# Side-chain swaps in a minibinder against a Bacillota transcriptional regulator

Target, a transcriptional regulator from Bacillota: MEALKERDALLNRLKRLEGQVRGLQSMVREDRYCIDILTQIAAIQAALKQVGFKITEKHISHCVSDAIQRNEGQESIEELMAVLKQFSK

Starting binder: MSVEEKMEKIEKLLAAIRAWDEAFERGTSKNPFSTEEGAYAIARFGEEYQPPLIEAILETLEEIL

Computed backbone of the complex, before any changes:
Amino acid sequence: MEALKERDALLNRLKRLEGQVRGLQSMVREDRYCIDILTQIAAIQAALKQVGFKITEKHISHCVSDAIQRNEGQESIEELMAVLKQFSK
Amino acid sequence: MSVEEKMEKIEKLLAAIRAWDEAFERGTSKNPFSTEEGAYAIARFGEEYQPPLIEAILETLEEIL
């Protein structure tokens, strides 16, 4: 399993999300019921957050483990935590 | 905390993230975005399960810091 395949999987998820945002444009254009539009937005948000969790998994797996073993990387861990705190809002 | 203990916590966290991602992907396969029911199900999954996952990630990172 190549790192290239993992990248392509993430890009495919993002491509699906791009299509879902285009679907949202159509809903707005058609003046669809506002609750349906808001539900679609919430679904898109959930899907995008899962992409974020996958990226976080790869970063932790790849970079944080090495930092722990070398007793290094406190700044890198703090940087990740700061981003994730914003991500959770 | 020892290096071994920190690595064990990281491995447990990574397994949890992967398990939740797999569950989400199964849910989106069964509940496509194009239907009202599917979008609602995806939104509810996110609301219920994603905040506890973020909290677990932050807690684990803080513990190993």

Every structure and outcome here is a computed prediction, with no laboratory measurement behind it.

## Q50->R and I57->L

Binder Q50 hydrogen-bonds to the target's Q50 and A46 backbone, while I57 rests against target F53, T56 and L84. The mutant greatly underperforms the starting design in silico. No reliable pose emerges; a long, charged arginine or a reshaped hydrophobic side chain may fit poorly around target F53. The starting design remains the current lead.

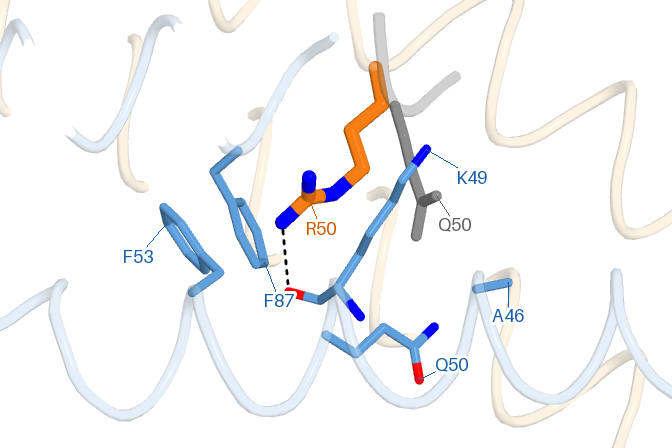
Q50->R, with the old side chain gray, the new one orange, and target A46, K49, Q50, F53 and F87 blue. Dashes in these pictures mark polar contacts in a single prediction; the text counts only contacts that most of the models share.

## V3->G, F24->L and I54->V

Binder V3 grazes target I68 and Q69, F24 covers target A46, A47 and Q50, and I54 meets target F53, F87 and S88. These swaps are predicted to weaken binding sharply. The model finds no convincing placement, perhaps because all three remove hydrophobic surface.

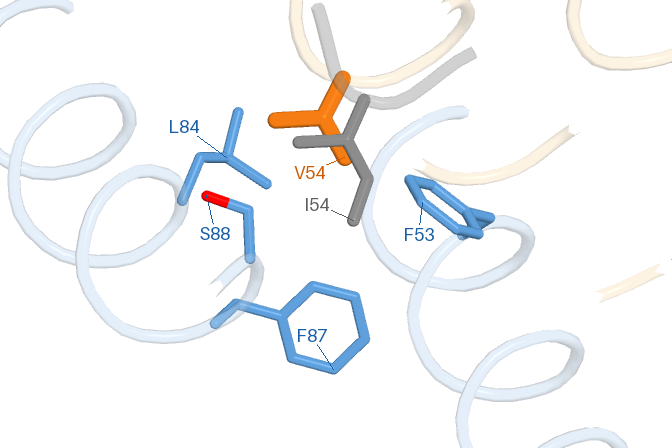
I54->V beside target F53, L84, F87 and S88.

## R18->E and I64->L

Binder R18 forms a salt bridge with target E57 but lies near the like-charged target K54; I64 touches target I68. The modelled interaction is essentially unchanged, so the current lead stays. E18 now faces a like charge in target E57, and L64 shifts to target I77. The salt bridge appears dispensable, though new contacts elsewhere may compensate.

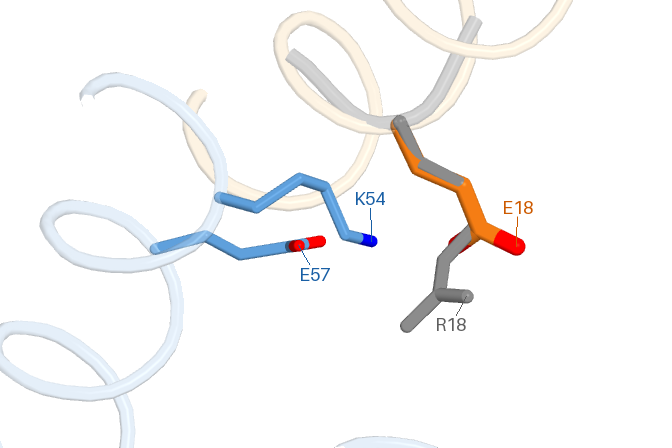
R18->E with target K54 and E57.

## E62->P and L65->K

Binder E62 leans on target M81, and the terminal L65 on target Q74, I77 and E78. This mutant is expected to be a much weaker binder and has no dependable pose. Proline lacks the backbone NH that a helix needs, so it may distort the end of the binder's second helix.

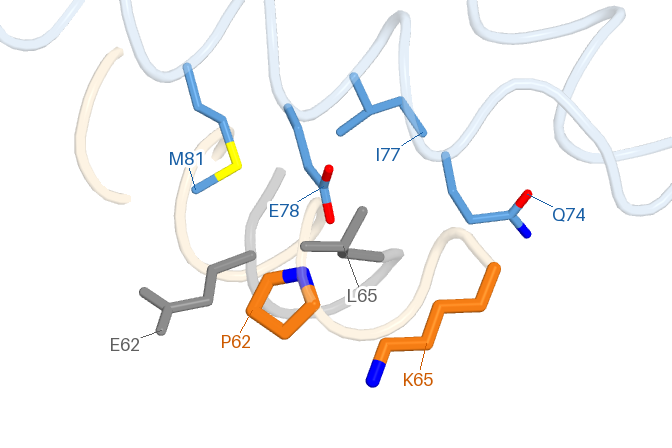
L65->K and E62->P laid onto the earlier pose, near target Q74, I77, E78 and M81.

## L14->F and I42->V

Binder L14 nestles against target E57, I60 and S61, and I42 against target A43. The modelled interaction gets weaker. Both new residues keep the same partners, but binder M7 loses target S65 and I64 loses target I68. The larger ring may nudge the helices, although the contacts give no clear cause.

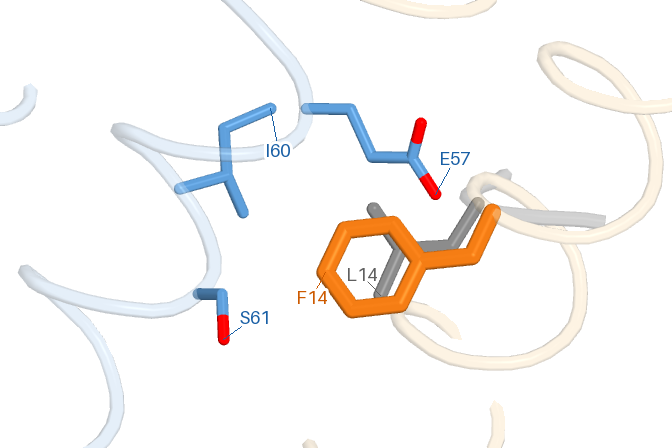
L14->F against target E57, I60 and S61.

## R18->V, A39->R and Y40->H

Binder R18 pairs with target E57, A39 touches target Q40, and Y40 lies on target T39. The mutant underperforms in silico. V18 and H40 keep those partners, though without the salt bridge, while R39 brings positive charge close to target R32. Since an earlier mutant tolerated losing that bridge, the new repulsion is a plausible cause.

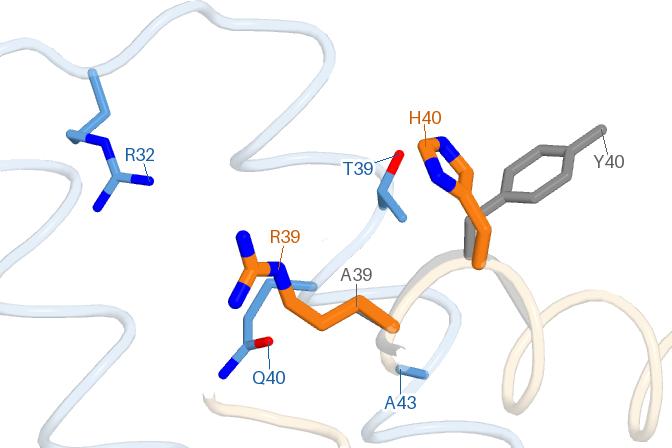
A39->R and Y40->H near target R32, T39, Q40 and A43.

## L53->W and I57->M

Binder L53 and I57 both press on target F53, with I57 also reaching target T56 and L84. Predicted binding weakens drastically, leaving no trustworthy pose. Tryptophan may crowd this patch, or flexible methionine may fill it less well than isoleucine.

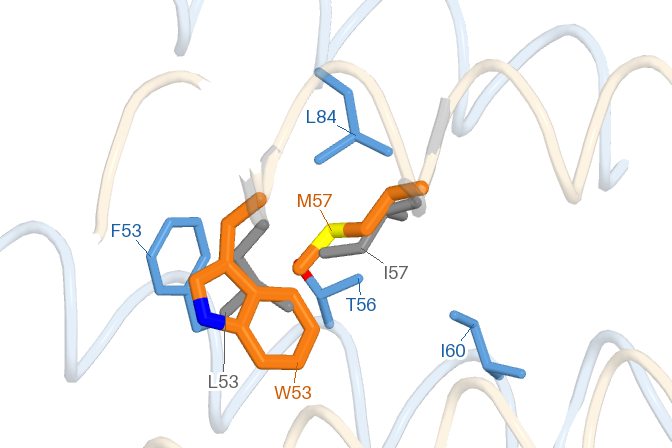
I57->M and L53->W around target F53, T56, I60 and L84.

## V3->I and G27->L

Binder V3 only brushes target I68 and Q69, and G27 has no lasting target contact. The mutant outperforms in silico and becomes the current lead. I3 adds a faint touch on target N71, and L27 still has no steady partner, so the contacts explain little. Replacing glycine may stabilize the binder's first helix.

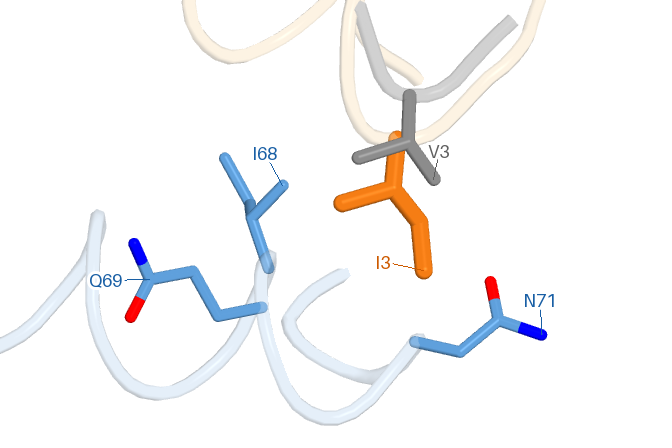
V3->I near target I68, Q69 and N71.

## F24->L and A39->I

Binder F24 spans target A46, A47 and Q50, while A39 sits by target Q40. The modelled interaction gets far weaker. L24 retains only target Q50, I39 adds target T39, and binder F33 loses target A47. Small alanines leave room for a broad ring, which leucine probably cannot fill, though added bulk at 39 may also matter.

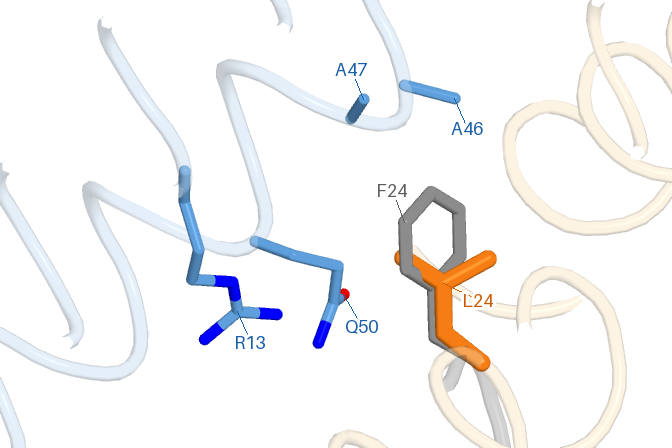
F24->L with target R13, A46, A47 and Q50.

## E36->N, G46->W and I54->Y

Binder E36 sits near the like-charged target D36, G46 scarcely reaches target A46, and I54 contacts target F53 and S88. The swaps are predicted to weaken binding greatly.

Yet N36 hydrogen-bonds to target D36, W46 spreads over target A46, K49, Q50 and F53, and Y54 hydrogen-bonds to the target's S88 and L84 backbone. Meanwhile, binder Q50 loses its hold on target A46, and I17 loses target F53. The large rings seem to gain contacts by displacing better ones.

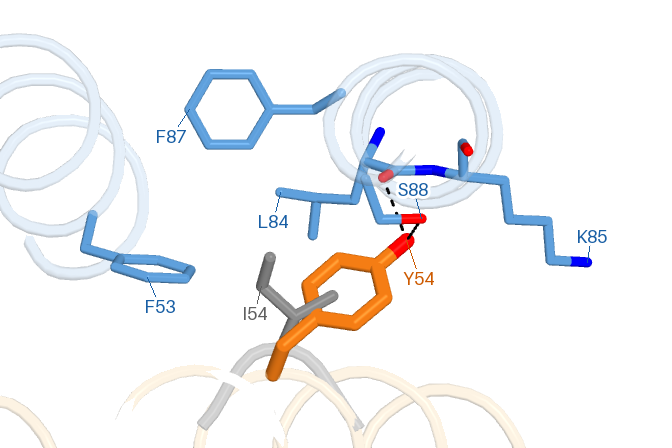
I54->Y among target F53, L84, K85, F87 and S88.

## K6->L and L53->A

Binder K6 lies along target I68, and L53 against target F53. The result is expected to be a weaker binder. L6 makes no persistent contact, A53 still touches target F53, and binder I57 loses target L84. Shortening both side chains probably thins the hydrophobic packing.

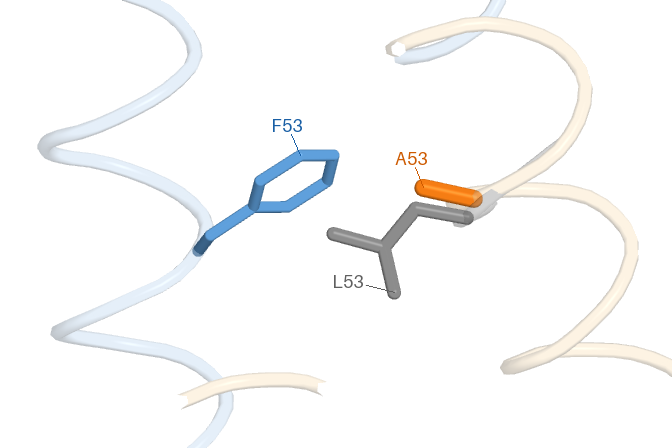
L53->A beside target F53.

## L14->M, E25->L and A43->K

Binder L14 contacts target E57, I60 and S61, E25 forms salt bridges with target R13 and R16, and A43 touches target A42. The mutant performs about as well as the current lead in silico and is not carried forward. M14 keeps its partners, L25 gives up both bridges, and K43 also reaches target T39. Those bridges may be worth little, as exposed ones often are.

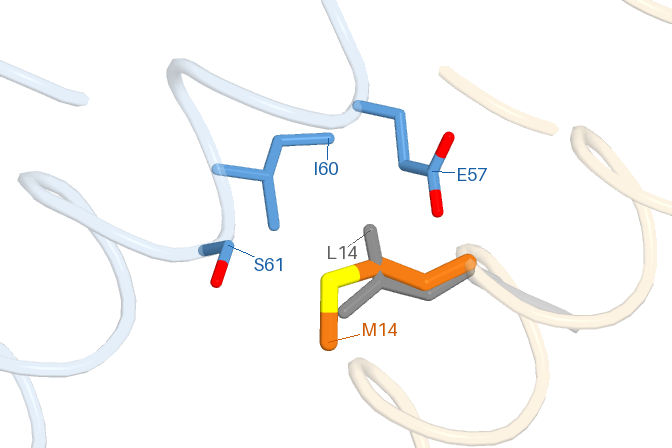
L14->M against target E57, I60 and S61.

## E25->L, F33->L and L65->K

Binder E25 pairs with target R13 and R16, the loop residue F33 covers target Q20, A43, I44 and A47, and L65 meets target Q74, I77 and E78. Together the swaps are predicted to strengthen binding, making this the current lead.

L25 rests on target R13, and K65 stays against target Q74 and I77. L33 gives up target A47 but gains a backbone hydrogen bond to target Q40, so a smaller side chain may let the loop settle closer. No swap can be credited alone, but tolerance of K65 here points to proline as the earlier problem.

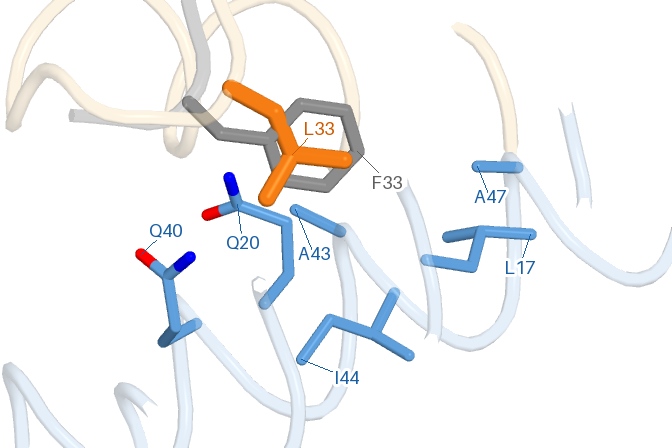
F33->L among target L17, Q20, Q40, A43, I44 and A47.

## L14->I, L61->M and K65->E

Binder L14 touches target E57, I60 and S61, L61 fits against target I77, L80 and M81, and K65 lies by target Q74 and I77. This mutant underperforms by a wide margin in silico. I14 keeps its partners, but M61 moves to target M81, L84 and K85, and E65 only skims target M81. This end of the binder seems to slip, possibly through lost leucine packing or repulsion from target E78.

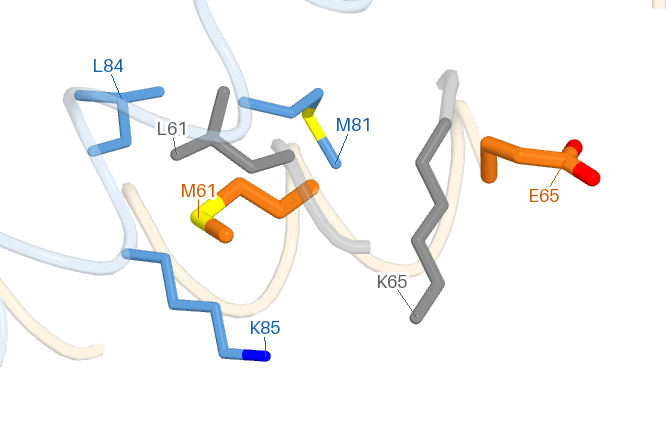
L61->M and K65->E near target M81, L84 and K85, with the old binder laid onto the new pose.

## R18->Y, W20->V and I42->V

Binder R18 bridges to target E57, W20 lightly touches target Q50, and I42 contacts target A43. The modelled interaction gets much weaker, with no credible pose. The cause is unclear, though valine favors helices poorly and V42 has now appeared in two weaker mutants.

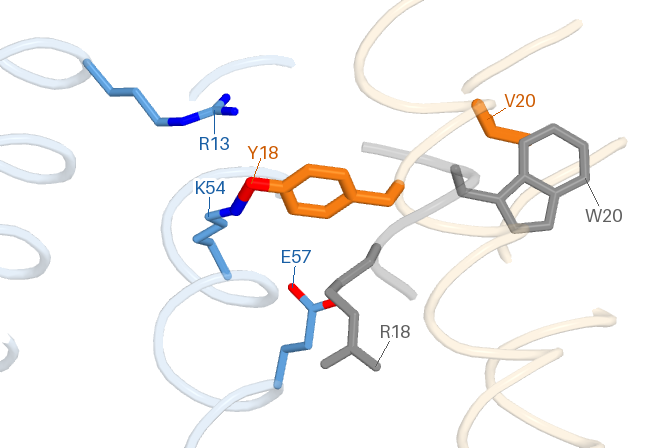
R18->Y and W20->V near target R13, K54 and E57.

## R18->I and F24->E

Binder R18 pairs with target E57, and F24 lies over the patch around target A47. The mutant is expected to be a far weaker binder, and its placement is uncertain. Putting a carboxylate against a largely nonpolar surface is the likelier fault, consistent with both earlier losses of F24.

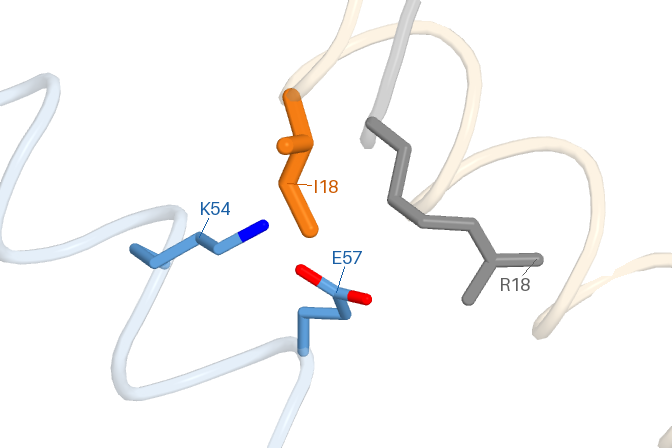
R18->I laid onto the earlier pose, beside target K54 and E57.

## I42->L and I54->F

Binder I42 touches target A43, while I54 sits between target F53 and S88. These swaps are predicted to weaken binding. L42 keeps its partner and F54 adds target F87, but binder A43 loses target A43. The contacts hardly explain the decline, although smaller and larger replacements alike suggest that position 54 suits isoleucine's shape.

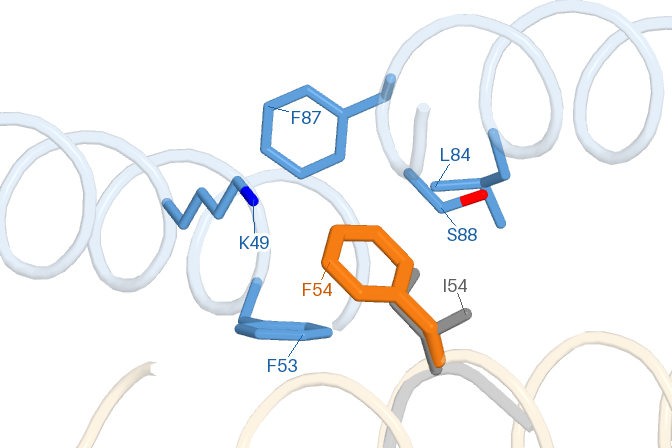
I54->F among target K49, F53, L84, F87 and S88.

## W20->N and I64->V

Binder W20 makes only glancing contact with target Q50, and I64 now rests on target I77. The modelled interaction gets stronger, and the mutant becomes the current lead. N20 hydrogen-bonds to target Q50, V64 settles on target I68, and binder I10 regains target I60. An amide partner for glutamine and a closer fit at the helix end may both contribute.

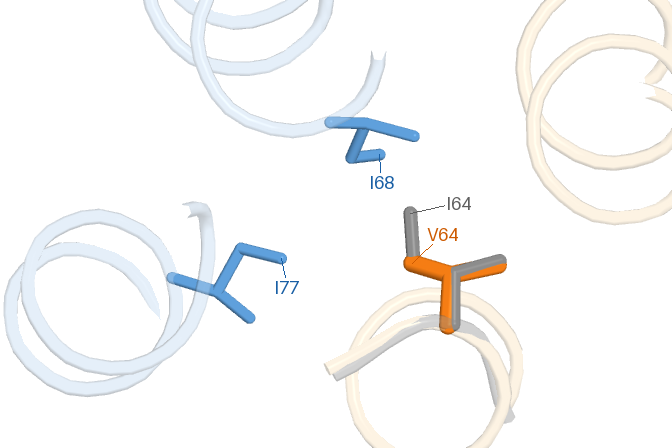
I64->V with target I68 and I77.

## What the predictions favor

The best design carries V3->I, W20->N, E25->L, G27->L, F33->L, I64->V and L65->K. It far outperforms the starting design in silico, and its interface is predicted with confidence.

Final binder: MSIEEKMEKIEKLLAAIRANDEAFLRLTSKNPLSTEEGAYAIARFGEEYQPPLIEAILETLEEVK

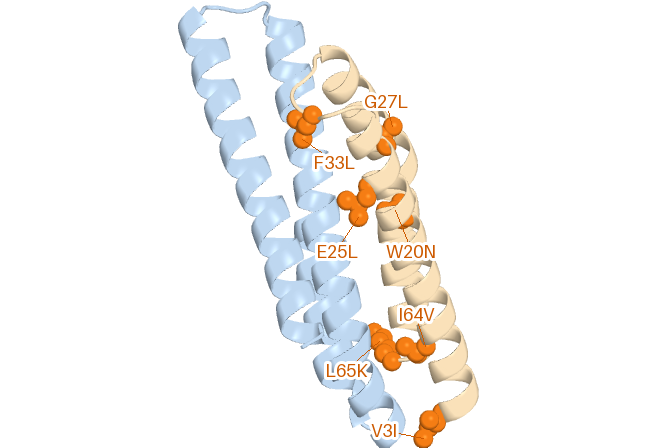
The final complex, with the target pale blue, the binder pale orange and the side chains changed from the start as orange spheres.

Because swaps always came in groups, preferences at single positions are inferences. The predictions favor medium-sized aliphatic side chains along the target's hydrophobic stripe: binder I17, L53, I54 and I57 around target F53, and L58 and L61 around target M81. Binder M7, I10 and V64 cover target I68, while position 14 accepts leucine or methionine beside target I60. The patch around target A47 appears to need the ring of binder F24, and target A43 suits binder I42 and L33.

Among polar contacts, the predictions favor hydrogen bonds from binder N20, D21 and Q50 to target Q50, from binder Q50 to the target A46 backbone, and from the binder L33 backbone to target Q40. In the final model, binder D21, R18 and K65 also pair with target R13, E57 and E78, respectively, although salt bridges seem to matter less than fit.

The predictions argue against large rings at binder positions 46, 53 and 54, a smaller or charged residue at 24, proline in the second helix, and positive charge near target R32. Extra contacts offer little if they disturb the packing around target F53.